Fitting a nanobody to the helical face of a PIN domain protein

How does a binder cover an oily patch that is ringed with charges? That is the problem posed by this site on a PIN domain-containing protein from Euryarchaeota, where helices display aromatic and aliphatic side chains beside lysines and glutamates that prefer to stay in water.

The target sequence: MKIVLDTNVLHDKEFLKWLKKSPHEPILSAVAYIEYLYHHAKKRGSYEEGKAYVDAFLNVLGIRVYPFDDECAKIVVKNALGRWDFSKNARDYMIGALAVKLNAPLITNNKKDFEWYSKVYTPNEFMKLMKDR

The starting nanobody: QVQLQESGGGLVQAGGSLRLSCAASGFTFTPDLMGWYRQAPGKEREFVAAITINGVTNYADSVKGRFTISRDNAKNTVYLQMNSLKPEDTAVYYCAALNFEVEDIRDYWGQGTQVTVSS

Residues are numbered sequentially along each chain, not by an antibody scheme. Every structure and outcome here is computed by a model, with nothing measured at the bench. Each round mutates the baseline, the best nanobody so far, and is compared with it.

What happens when the binder's CDR3 loop takes Glu101 to Tyr and Ile105 to Ser? Predicted affinity is higher, and the pair becomes the baseline. Glu101 only grazes the target's Lys17, whereas tyrosine rests against both Lys17 and Leu61. Ile105 has no consistent partner, while serine hydrogen-bonds to target Lys13. Neither mutation can take the credit alone.

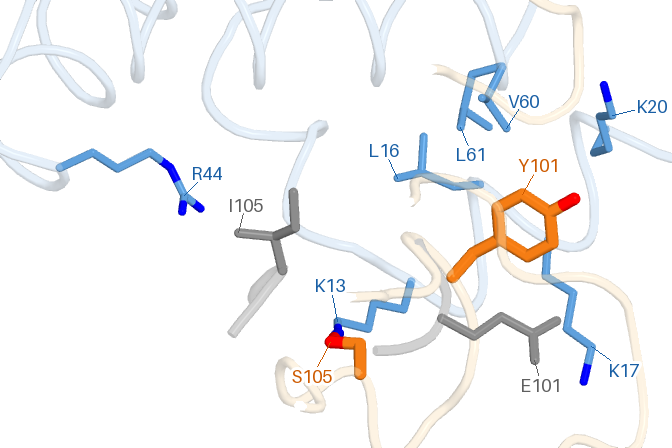
Glu101 to Tyr and Ile105 to Ser, with old side chains gray, new ones orange, and target residues, including Lys13, Lys17 and Leu61, blue. The close-ups each come from a single predicted structure, whose polar contacts are dashed; some don't hold up in repeat predictions, and the text doesn't count them.

What about Ser105 to Gln? The predicted effect is neutral, so serine stays. The longer glutamine leans on target Lys13 instead of hydrogen-bonding to it, and binder Tyr101 picks up contact with target Lys20.

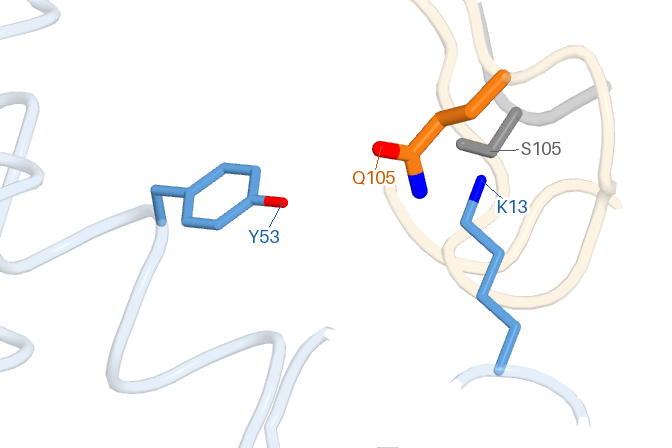
Ser105 to Gln, beside target Lys13 and Tyr53.

How does Asn58 to Tyr fare in CDR2? Its predicted effect is positive, and it is carried forward. Asparagine touches target Ala52 and hydrogen-bonds to Lys51. Tyrosine gives up that bond but lies across the target's Ala52, Asp55 and Ala56, hydrogen-bonding to the backbone of the last two. The small alanines probably leave room for a ring to settle against the helix.

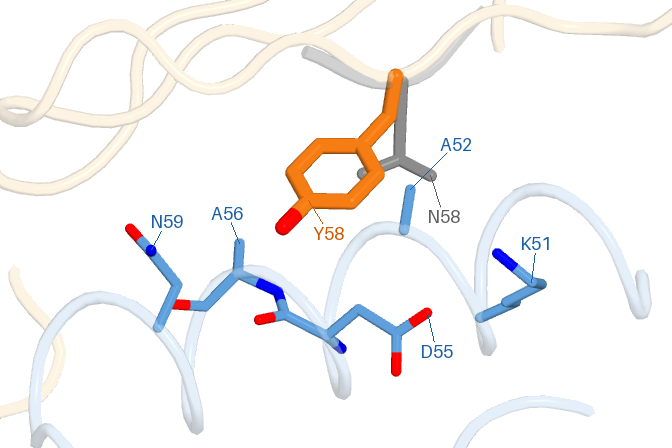
Asn58 to Tyr, with target Lys51, Ala52, Asp55 and Ala56.

Does Thr52 to Ala, in the same loop, matter? Predicted affinity is about the same, and the baseline stands. Threonine contacts the target's Ala56 and Val60 and hydrogen-bonds to Asn59, while alanine merely brushes Val60. Binder Val56 also leaves target Asn59, but binder Phe100 reaches target Leu61, which may compensate.

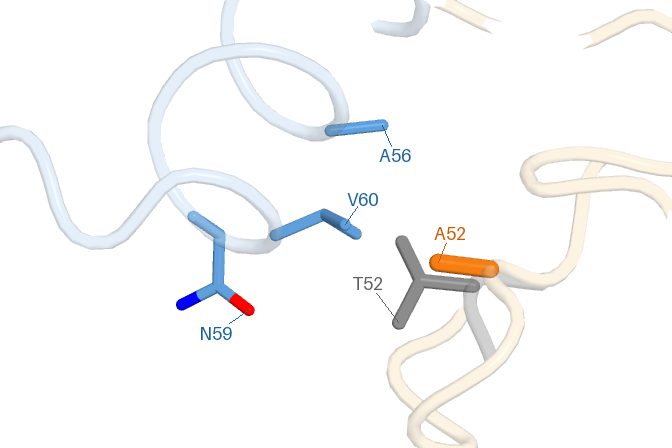
Thr52 to Ala, facing target Ala56, Asn59 and Val60.

Back in CDR3, what does Tyr101 to Leu do? Predicted affinity rises, and leucine joins the baseline. Tyrosine contacts the target's Lys17, Lys20 and Leu61, with a hydrogen bond to Lys20. Leucine drops Lys20 and nestles among Lys13, Leu16, Lys17 and Leu61, its backbone hydrogen-bonding to Lys17. Its branched shape seems to suit this patch of leucines and lysine hydrocarbon stems.

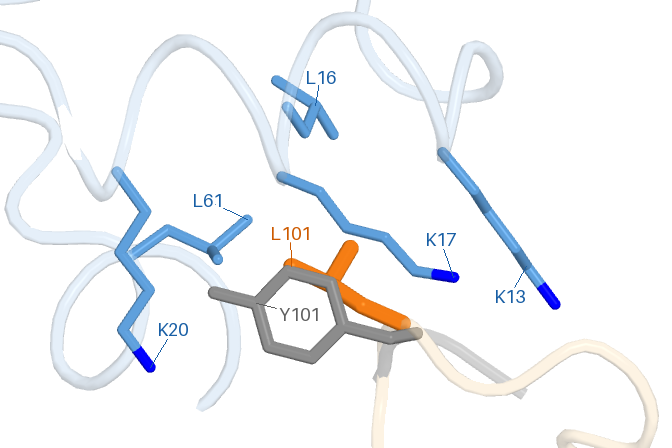
Tyr101 to Leu, among target Lys13, Leu16, Lys17, Lys20 and Leu61.

And Val102 to Asp, next door? The prediction hardly moves, so valine remains. Both residues hydrogen-bond to target Lys13 through their backbone, which may explain the indifference. Binder Leu98 loses contact with target Tyr53, and binder Asp107 its salt bridge to target Arg44, at no evident cost.

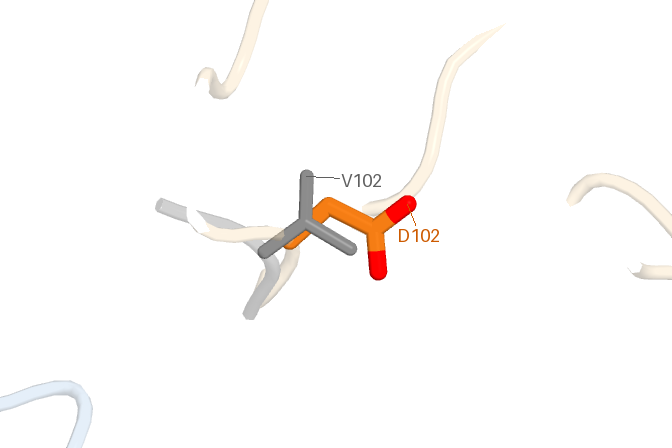
Val102 to Asp, with no target residue close enough to draw.

What comes of Glu103 to Asp? Predicted affinity holds level, and the mutation is not kept. Glutamate skims target Lys13, while aspartate forms a salt bridge with Lys17. Surface ion pairs often add little because water competes for both partners, and that may apply here.

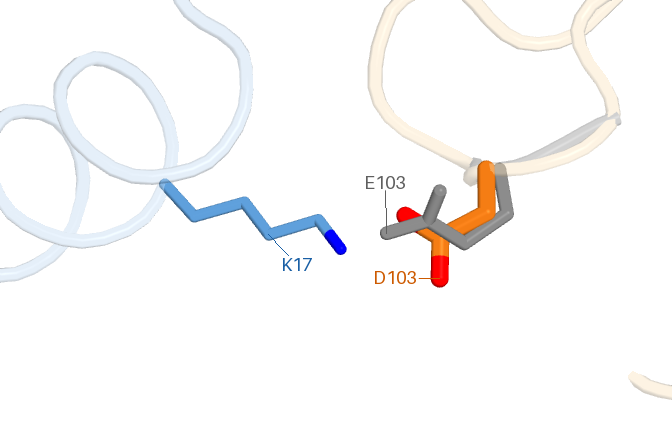
Glu103 to Asp, near target Lys17.

How does the interface respond to Ser105 to Tyr? The predicted effect is neutral, leaving the baseline alone. Serine's hydrogen bond to target Lys13 gives way to glancing contacts with Lys13, Arg44 and Tyr53, so the ring apparently finds no snug seat.

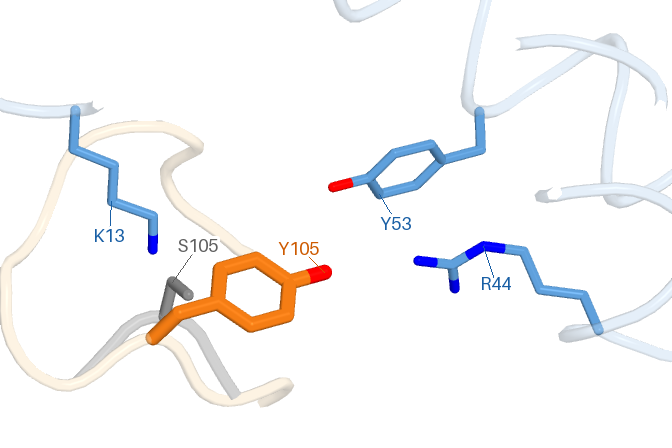
Ser105 to Tyr, with target Lys13, Arg44 and Tyr53.

What if Thr52 to Pro comes with Asp107 to Pro? Predicted affinity is lower, and both are discarded. Pro52 keeps target Ala56 but loses Val60 and the bond to Asn59, while Pro107 loses the Arg44 salt bridge. The binder's Ile53, Val56 and Tyr58 also shed contacts. Proline's rigid backbone may distort CDR2, though either mutation could be responsible.

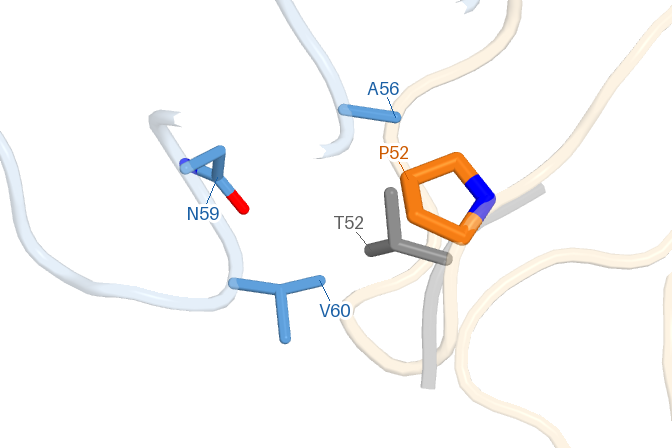
Thr52 to Pro, beside target Ala56, Asn59 and Val60.

Does Glu103 to Ile make a difference? Predicted affinity is essentially unchanged, so glutamate stays. A faint contact with target Lys13 becomes faint contacts with Glu14 and Lys17, suggesting a peripheral position. Binder Asp107 loses its salt bridge here too.

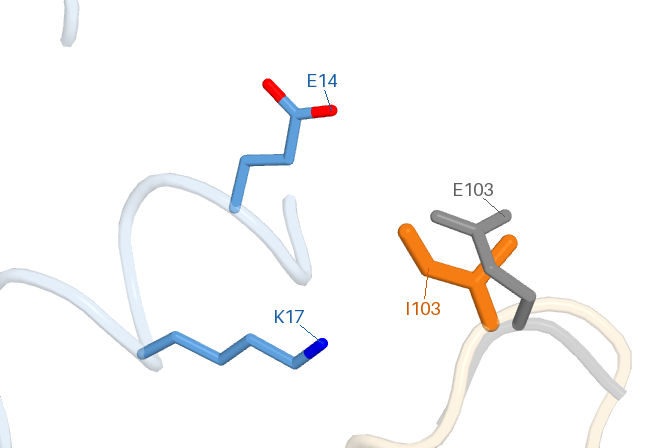
Glu103 to Ile, near target Glu14 and Lys17.

How do Tyr58 to Val and Phe100 to Trp fare together? The predicted effect is strongly negative, and the baseline holds. Valine retains only target Ala52, giving up tyrosine's backbone bonds. Tryptophan keeps phenylalanine's target partners, Tyr53, Ala56, Phe57 and Val60, and adds a hydrogen bond to Tyr53, but the binder's Phe47, Leu101 and Asp107 lose contacts. The missing tyrosine, the bulkier ring or both may be at fault.

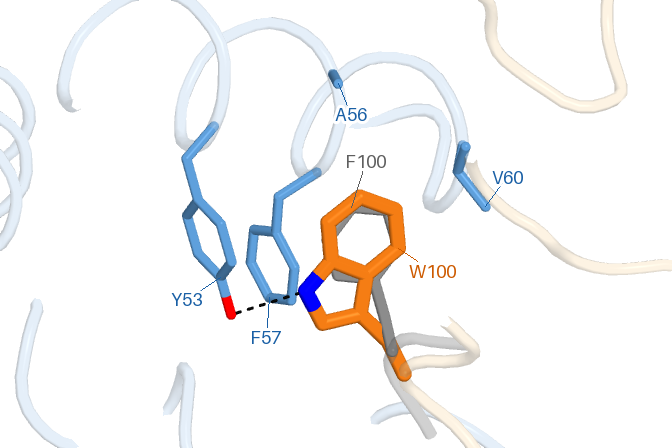
Phe100 to Trp, against target Tyr53, Ala56, Phe57 and Val60.

What about Val56 to Arg in CDR2? Predicted affinity falls, so valine is retained. Both side chains rest on target Asn59. Binder Asp107 loses its salt bridge, but neutral rounds lose it too, so the contacts do not explain the drop.

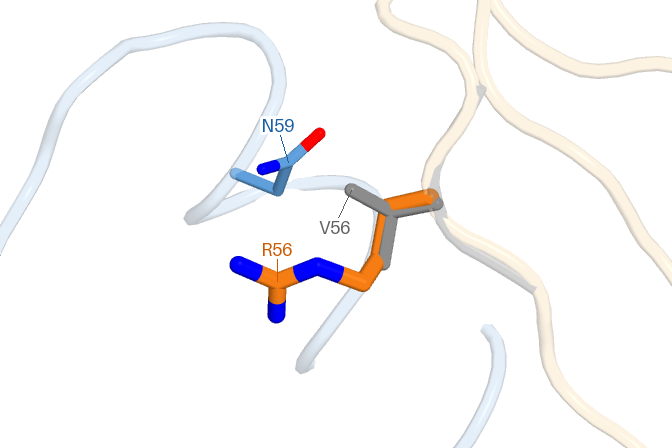
Val56 to Arg, next to target Asn59.

In CDR1, what follows from Asp32 to Asn? Predicted affinity is far lower, and the mutation is dropped. Both residues touch target Val60, but binder Asn54 loses its hydrogen bond to target Asn59. Since the two side chains are similar in size, aspartate's charged group may help organize the neighboring loops.

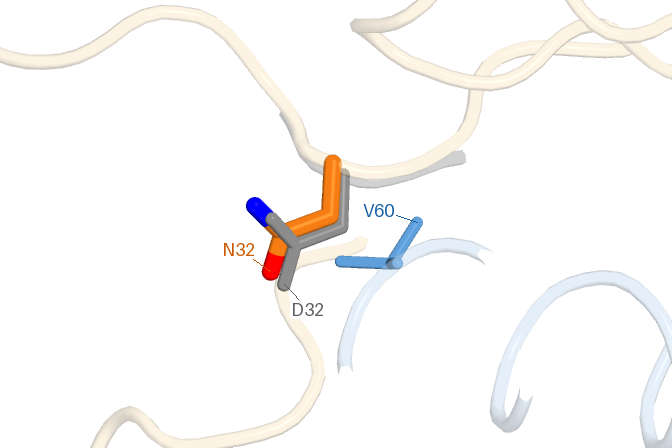
Asp32 to Asn, beside target Val60.

And Asp32 to Leu? The predicted effect is again strongly negative, so aspartate stays. Leucine still meets target Val60, a seemingly good hydrophobic match. Yet the binder's Asn54 loses the same bond, its Ile53 leaves target Val60 and its Leu101 leaves target Lys13, consistent with an indirect role for aspartate.

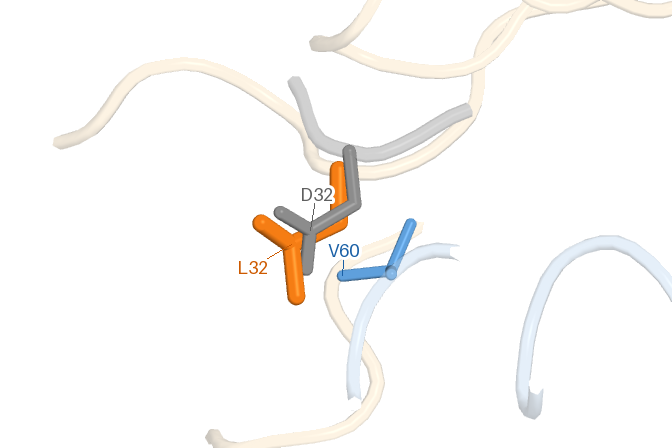
Asp32 to Leu, beside target Val60.

What happens with Phe100 to Gly plus Leu101 to Ile? Predicted affinity drops steeply, and neither is kept. Glycine abandons the target's Tyr53, Ala56, Phe57 and Val60, while isoleucine holds only Leu16. The nanobody shifts position, and its Thr52, Ile53 and Val102 lose contacts. Removing the ring is a plausible cause, but this round cannot separate the mutations.

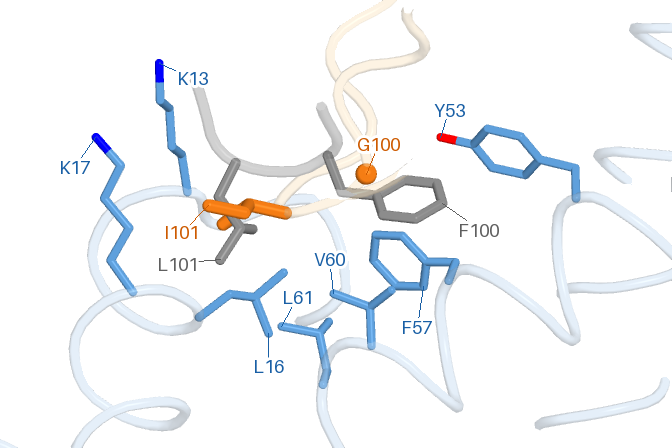
Phe100 to Gly and Leu101 to Ile, with target residues including Leu16, Tyr53, Phe57 and Val60.

Does Ser105 to Thr change anything? The predicted effect is neutral, and serine remains. Threonine only brushes target Lys13, and binder Ile53 slips off target Val60. As with glutamine and tyrosine, serine's hydrogen bond looks dispensable.

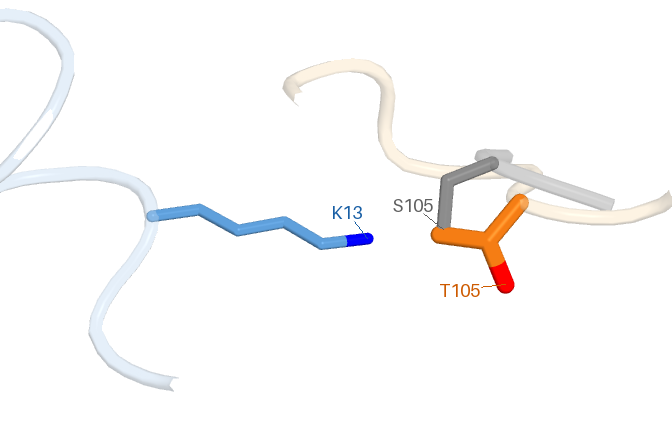
Ser105 to Thr, near target Lys13.

The best design overall carries Asn58 to Tyr, Glu101 to Leu and Ile105 to Ser. Its interface is confidently modelled, and its predicted affinity is far higher than the starting nanobody's.

Its sequence: QVQLQESGGGLVQAGGSLRLSCAASGFTFTPDLMGWYRQAPGKEREFVAAITINGVTYYADSVKGRFTISRDNAKNTVYLQMNSLKPEDTAVYYCAALNFLVEDSRDYWGQGTQVTVSS

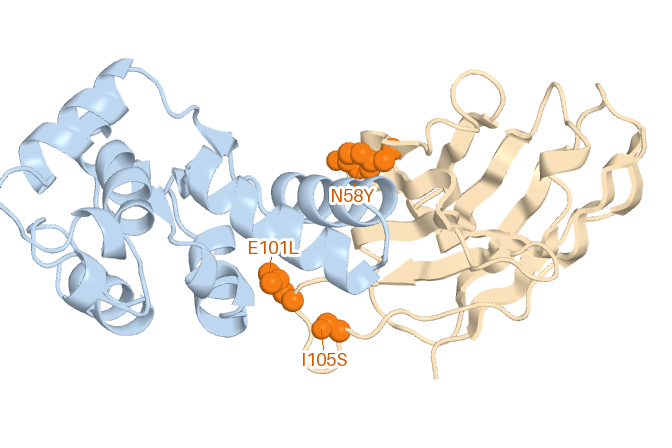
The final complex, with the target pale blue, the binder pale orange and side chains that differ from the start as orange spheres.

What does this target want? The predictions favor close-fitting side chains on its helices: a tyrosine at binder position 58 to cover the alanines and bond to the backbone, and a leucine at 101 between the target's leucines and lysine stems. They also favor keeping binder Phe100 on the patch around target Tyr53 and Phe57, although it is only ever changed alongside another residue. The binder's Tyr37 and Phe47, never varied, add framework contacts around target Glu49.

Elsewhere on the binder, the predictions strongly favor aspartate at 32 over asparagine or leucine. They disfavor arginine at 56, the proline pair at 52 and 107, and both double mutations involving Phe100. Positions 102, 103 and 105 tolerate the single substitutions tried, and gaining or losing a lone salt bridge or hydrogen bond at this charged rim does little for predicted affinity.